The target is a glutaredoxin domain-containing protein from Plasmodiophora brassicae, the organism that causes clubroot. Its site combines a loop bearing a tryptophan and a cysteine, the helix that follows, and a neighboring loop.

Target sequence: MGSSSSKVQLTPEQVTDQYIKSAFIVMFSRTWCLYCKRLKKLLRQLNVDVAIIEVNKHENGSAIMNVLPSISGCQTTPQLFVGGQFVGGSDDVHRLHAEGKFLPLIEERRSSWNK

The starting design is a 94-residue minibinder: NEEAEELAKDFRKLSPELLEDLVDNMIKMAKEPFAEEEPREFFEEIYHVAEEELKKNPGAEFLKELKESLRRAIEKASPEELYEMIKEIAKMLQ

A model of the two together, with the target as the first chain:
């Protein structure tokens, strides 16, 4: 047994960690968020696959957003995680890209993730 | 609604790229069911965007006007009123 059924009592922190680690690249987003739209456009341009969690439509979204600041230090959306580790919001990722550091960061973490 | 018309007038003065992105997101919000406070959170994000734009262009009086109009709506309007304003603005800007 041990599955996460409706009777399992995971803490909000445990649930959020599961979402952060649910894919190699995860973005916490809101469907109406301008900065989220900008980051999605950049990721599409770079052909970066991302699992998007729209916290304004997700049943656990409020709990996730309450926990995320303790993990990332960031209270807003978007929040991008690569390999289970926080990278930043829209401005941070755009800055990393402009410095030529974003794609190398992804490939470095992909090696560890896949092993 | 007169407040929605004022906001739409100021939004039209934004750069074309920013306006296009904003309108697209307003249309998305207008078409979907929302949690009670999402319309307020949406306007709060636009207020923050206007602050950042004003830092880039401190002499832009329309941005100061936009911020004040948003602040009034955020403070005074009910969630339902904010949602109706978003729908009206989206129609005006489409």

On the target, W32, L34 and Y35 offer hydrophobic surface, bordered by positively charged K37, R38, K41 and K57. The binder faces them with helix 2, helix 3 and the connecting loop. All structures and effects on binding here are a prediction model's presumably reasonable guesses, and none is measured. Each step makes replacements in the best binder so far, called the parent sequence.

## Step 1: E38D/F42L

Q: Can you tell me if E38D/F42L compromises binding?

A: Yes, predicted binding is compromised, and the parent sequence stays. In helix 3, E38 hydrogen-bonds to target W32 and N56, while F42 rests against that tryptophan. Both replacements are smaller and may reach it less well, but the variant cannot be placed reliably, so the cause is uncertain.

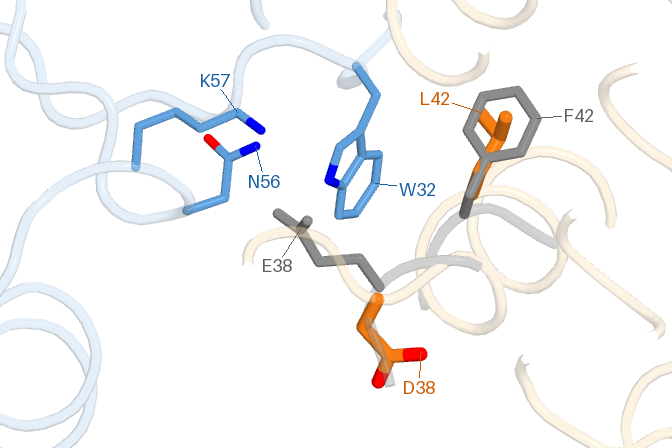
E38D/F42L laid onto the parent's pose near target W32, N56 and K57, with old side chains gray, new ones orange and target residues blue. Throughout, dashed lines are the polar contacts of just the one model drawn; only those that persist from model to model count as bonds in the text.

## Step 2: P33K

Q: Suppose P33K were present. Would this be a poorer binder?

A: No, it is predicted to be a better one, and P33K is kept. This loop position hydrogen-bonds to target K57 through its backbone both before and after, so the contacts don't explain the gain. Removing proline's ring may let the loop settle more comfortably.

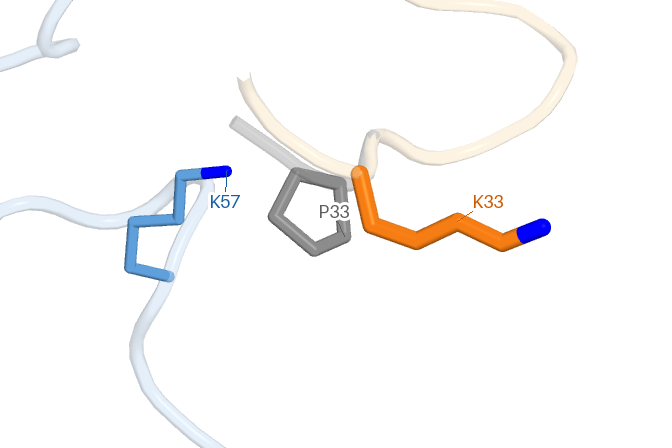
P33K beside target K57.

## Step 3: D21G/E38A

Q: Does D21G/E38A enhance affinity over the parent sequence?

A: No, predicted affinity is comparable, and neither replacement is kept. In helix 2, G21 gives up a salt bridge to target K41, while A38 loses the hydrogen bonds to target W32 and N56. The pose shifts and other contacts go too, but binder E17 now pairs with target R38 and binder L18 meets target Y35, which may compensate.

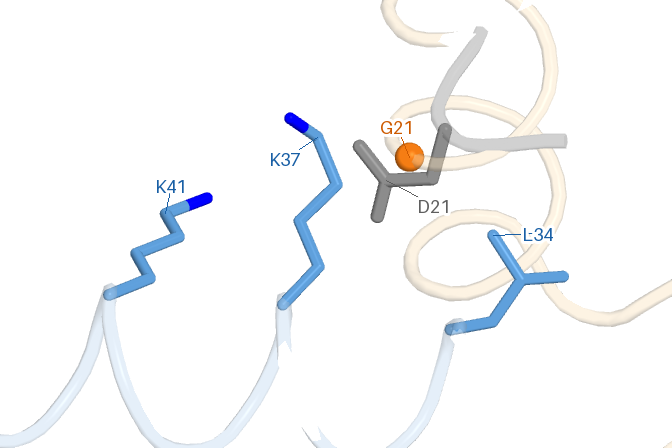
D21G near target L34, K37 and K41.

## Step 4: L18F/E32L

Q: Should L18F/E32L be avoided?

A: Yes, predicted binding drops sharply, so the pair is discarded. Loop residue E32 forms a salt bridge with target K57, whereas leucine only grazes target T31 and N56. In helix 2, F18 merely brushes target R38. Trading a charge pair for poorly buried hydrophobic groups could explain the loss, though neither replacement is tested alone.

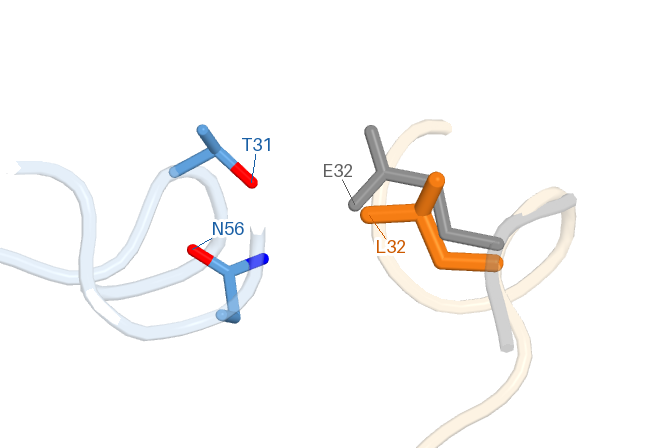
E32L near target T31 and N56, with the old binder laid onto the new pose.

## Step 5: K28E/E41V

Q: Does K28E/E41V compromise binding?

A: It doesn't; it strengthens predicted binding, and both replacements carry forward. K28 in helix 2 holds a positive charge close to target K37. Glutamate turns that repulsion into a salt bridge, hydrogen-bonds to target T31 and touches target W32. In helix 3, V41 keeps the contact with that tryptophan using a nonpolar side chain. The charge reversal is an appealing explanation, but either change may contribute.

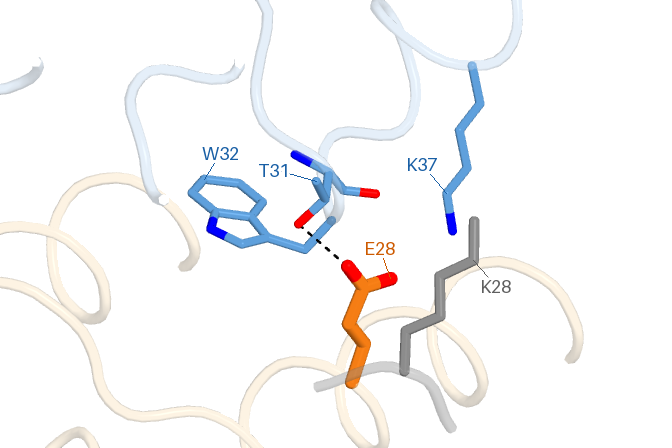
K28E with target T31, W32 and K37.

## Step 6: E45P/E52Q

Q: Suppose the binder carried E45P/E52Q. Would it bind more poorly?

A: Yes, far more poorly in the prediction, and the pair is dropped. E45 lies against target C33, L34 and Y35 and hydrogen-bonds to the leucine's backbone, while binder E52 only skims the tyrosine. The variant has no dependable pose. Proline cannot make that side-chain bond and probably distorts helix 3, making it the likelier cause.

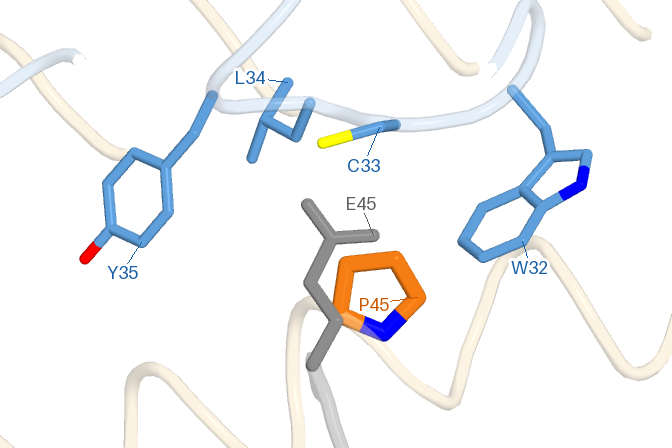
E45P near target W32, C33, L34 and Y35.

## Step 7: L22I/D24E/N25S

Q: Does the L22I/D24E/N25S variant show enhanced affinity?

A: Yes, computed affinity is enhanced, and all three join the parent sequence. Previously idle positions in helix 2 now engage: I22 nestles against target L34, and the longer E24 reaches target K37, whose salt bridge with binder E28 disappears. The smaller S25 preserves asparagine's hydrogen bonds to target K37 and the backbone of target W32. The gain belongs to the group.

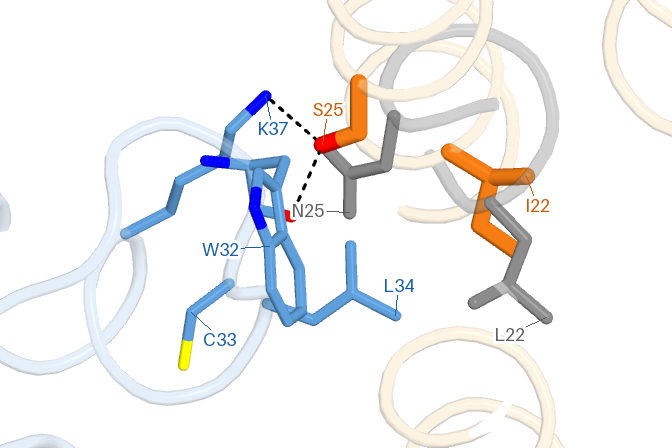
N25S and L22I with target W32, C33, L34 and K37.

## Step 8: F62P

Q: Is F62P a replacement to avoid?

A: Yes, modelled binding drops, and F62 stays. Neither residue makes steady contact with the target from this spot in helix 4. Even so, binder D21 and S25 lose hydrogen bonds to target K37, and binder E28 loses its bond to target T31. Proline may disturb the fold that supports the interface.

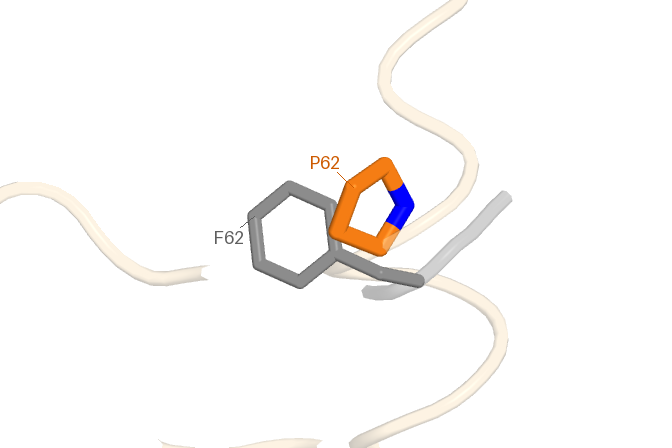
F62P, with no target residue close enough to draw.

## Step 9: V49F

Q: Can you tell me whether V49F weakens binding?

A: Predicted binding is intact but no better, so V49 stays. From helix 3, valine touches target Y35, and phenylalanine extends to target L34 and R38 as well. However, binder E52 loses its hydrogen bond to the tyrosine, perhaps cancelling the benefit of the larger surface.

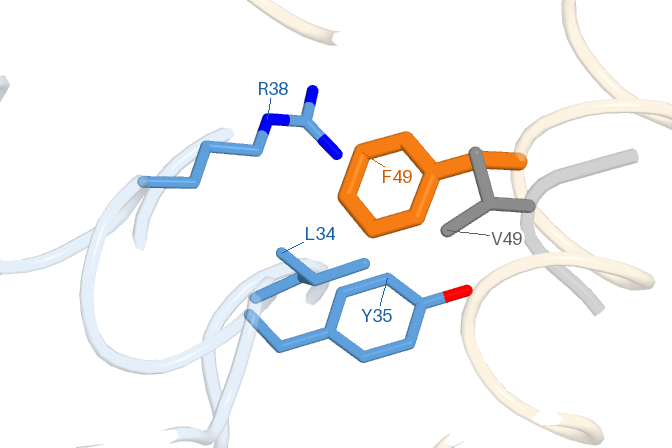
V49F with target L34, Y35 and R38.

## Step 10: E45F

Q: Suppose E45F were present. Would the design become a poorer binder?

A: Yes, it is predicted to be a much poorer one, and E45 stays. The ring still touches target L34 and Y35, but cannot hydrogen-bond to the leucine's backbone. Binder I22 also loses contact with that leucine. Backbone amides near the start of a helix often need an acceptor, and covering one with a bulky nonpolar group is probably costly.

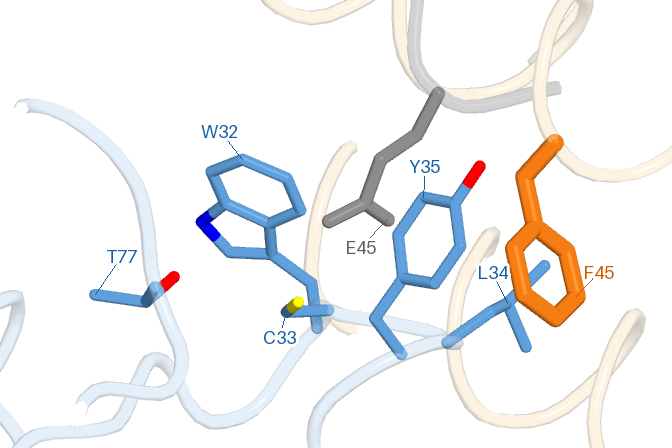
E45F with target W32, C33, L34, Y35 and T77.

## Step 11: S25F

Q: Does S25F improve affinity over the parent sequence?

A: No, predicted affinity is greatly diminished, and S25 stays. Phenylalanine contacts target W32 and L34 but sacrifices serine's hydrogen bonds. The pose shifts, separating binder E17 from target K41 and binder D21 from target K37. The ring seems too large for so close an approach.

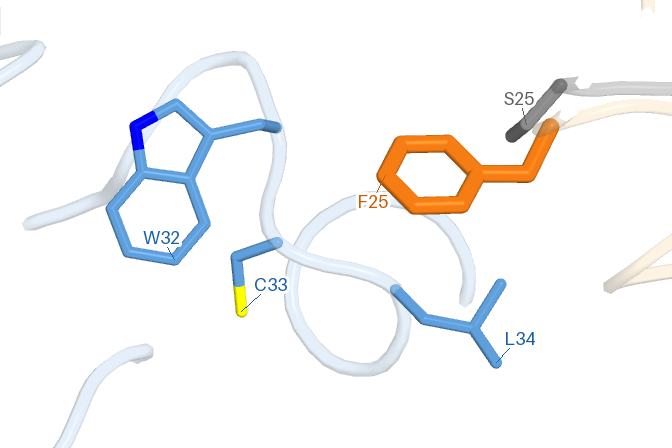
S25F near target W32, C33 and L34, with the old binder laid onto the new pose.

## Step 12: E28F/E45Q

Q: Should E28F/E45Q be avoided?

A: Not necessarily; it is neutral in the prediction, though not adopted. Q45 retains glutamate's contacts, including the bond to the backbone of target L34, suggesting that hydrogen bonding matters more than charge here. F28 still leans on target T31, but gives up the hydrogen bond to it and a salt bridge to target K57 at little apparent net cost.

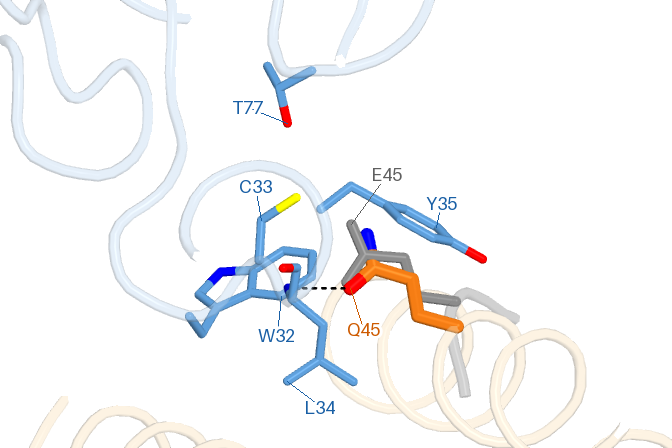
E45Q with target W32, C33, L34, Y35 and T77.

## Step 13: E24M/E32P/E52K

Q: Does E24M/E32P/E52K compromise binding?

A: Yes, predicted binding is severely compromised, and the set is discarded. The three glutamates form salt bridges with target K37, K57 and R38, respectively, and all are lost. K52 pairs with target D91 and touches target Y35, but no longer hydrogen-bonds to it. Stripping acids from around a basic site probably hurts, although the loop proline could also contribute.

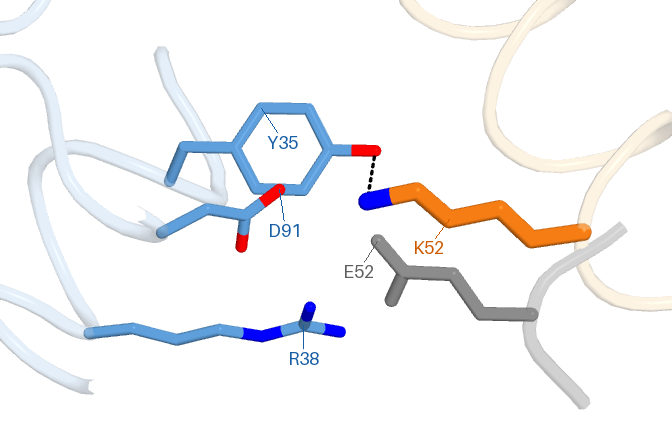
E52K with target Y35, R38 and D91.

## Step 14: V23T/F34P

Q: Suppose V23T/F34P were introduced. Would binding be poorer?

A: No, it is expected to be better, and both replacements are kept. Neither position steadily contacts the target before or after, and binder D21 and S25 actually lose hydrogen bonds to target K37. The contacts leave the gain unexplained. Proline might steady the loop, or threonine might suit its surroundings in helix 2.

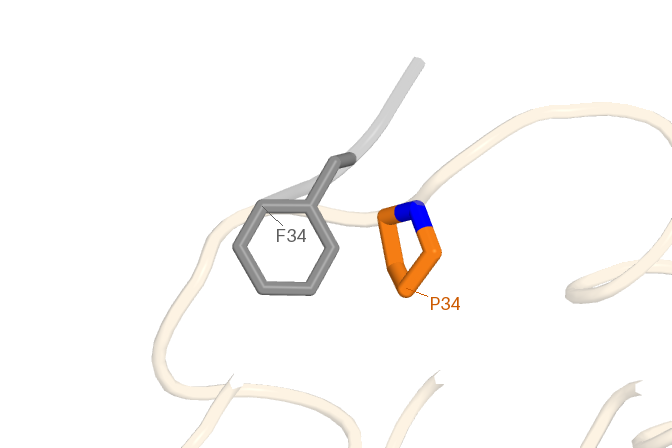
F34P, with no target residue near enough to show.

## Step 15: S25E

Q: Does the S25E variant show enhanced affinity?

A: No, computed affinity falls steeply, and S25 stays. Glutamate keeps the bond to the backbone of target W32 and adds a salt bridge to target K37. Meanwhile, binder E28 lets go of target T31, and binder E17 loses target K41. A longer, charged side chain may crowd this spot and unsettle helix 2 despite its attractive local contacts.

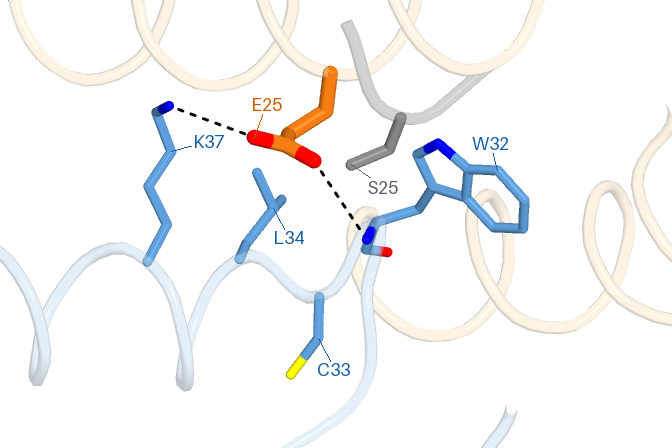
S25E with target W32, C33, L34 and K37.

## Step 16: F42L/E45Q

Q: Is F42L/E45Q a pair to avoid?

A: Not necessarily; predicted binding is about the same, and the parent sequence stays. Like phenylalanine, L42 sits against target W32 and L34, and Q45 again preserves the backbone hydrogen bond. Position 42 apparently need not be aromatic. This casts some suspicion on E38D in step 1, although the surrounding sequence has changed since then.

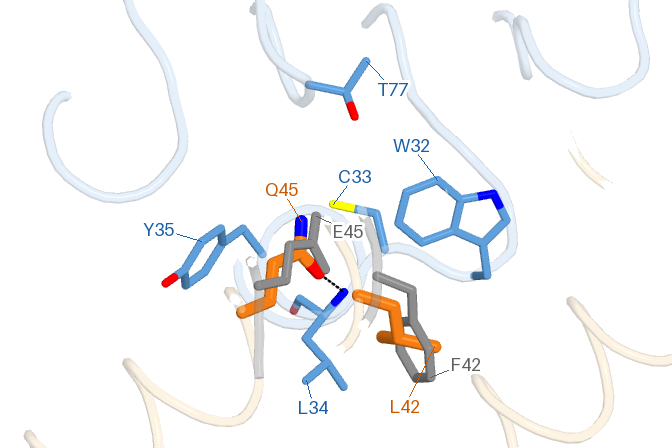
E45Q and F42L with target W32, C33, L34, Y35 and T77.

## Step 17: S25Q/E32P

Q: Can you tell me if S25Q/E32P compromises binding?

A: Yes, modelled binding suffers greatly, and the pair is dropped. Q25 extends serine's backbone bonding from target W32 to target T31 and C33. Yet P32 forfeits the salt bridge to target K57, and binder E17 and E28 lose their salt bridges too. Crowding at position 25, the altered loop, or both could be responsible.

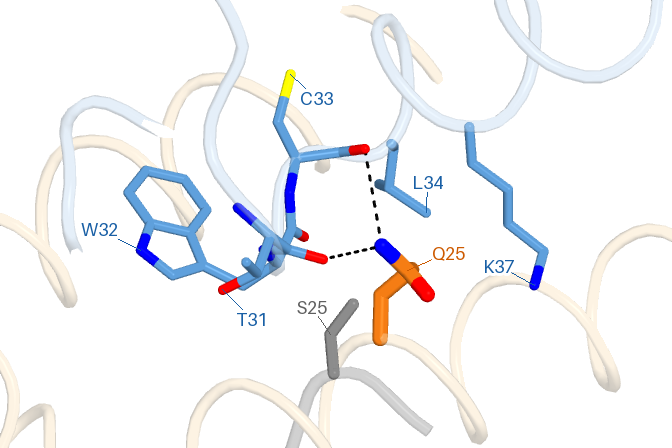
S25Q with target T31, W32, C33, L34 and K37.

## What this target wants

The best design comes from step 14 and carries L22I/V23T/D24E/N25S/K28E/P33K/F34P/E41V. It is predicted to bind far better than the start, with a confidently modelled interface.

Final sequence: NEEAEELAKDFRKLSPELLEDITESMIEMAKEKPAEEEPRVFFEEIYHVAEEELKKNPGAEFLKELKESLRRAIEKASPEELYEMIKEIAKMLQ

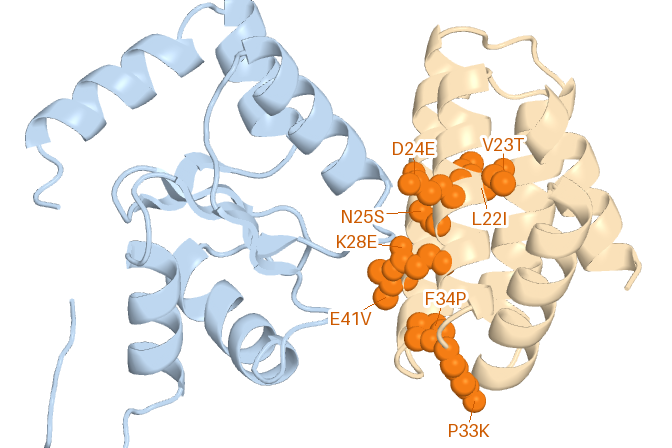
The final complex, with the target pale blue, the binder pale orange and side chains that differ from the start as orange spheres.

The predictions favor a binder that hydrogen-bonds to the backbone of target W32 and L34. Binder position 25 suits a small polar residue such as serine, and position 45 suits an acceptor, either glutamate or glutamine. Around them, nonpolar side chains at binder positions 22, 29, 41, 42 and 49 cover target W32, L34 and Y35, with some freedom of size at 42 and 49. Binder E38 adds a hydrogen bond to the tryptophan.

At the rim, the predictions favor acids: binder positions 17 and 21 face target K41, 24 faces K37, 28 and 32 face K57, and 52 faces R38. Positions 21 and 28 appear negotiable, whereas every variant replacing E32 fares much worse, though always alongside other changes. The predictions disfavor large side chains at 25, residues that cannot hydrogen-bond at 45, and proline in helix 3 or 4, even away from the interface.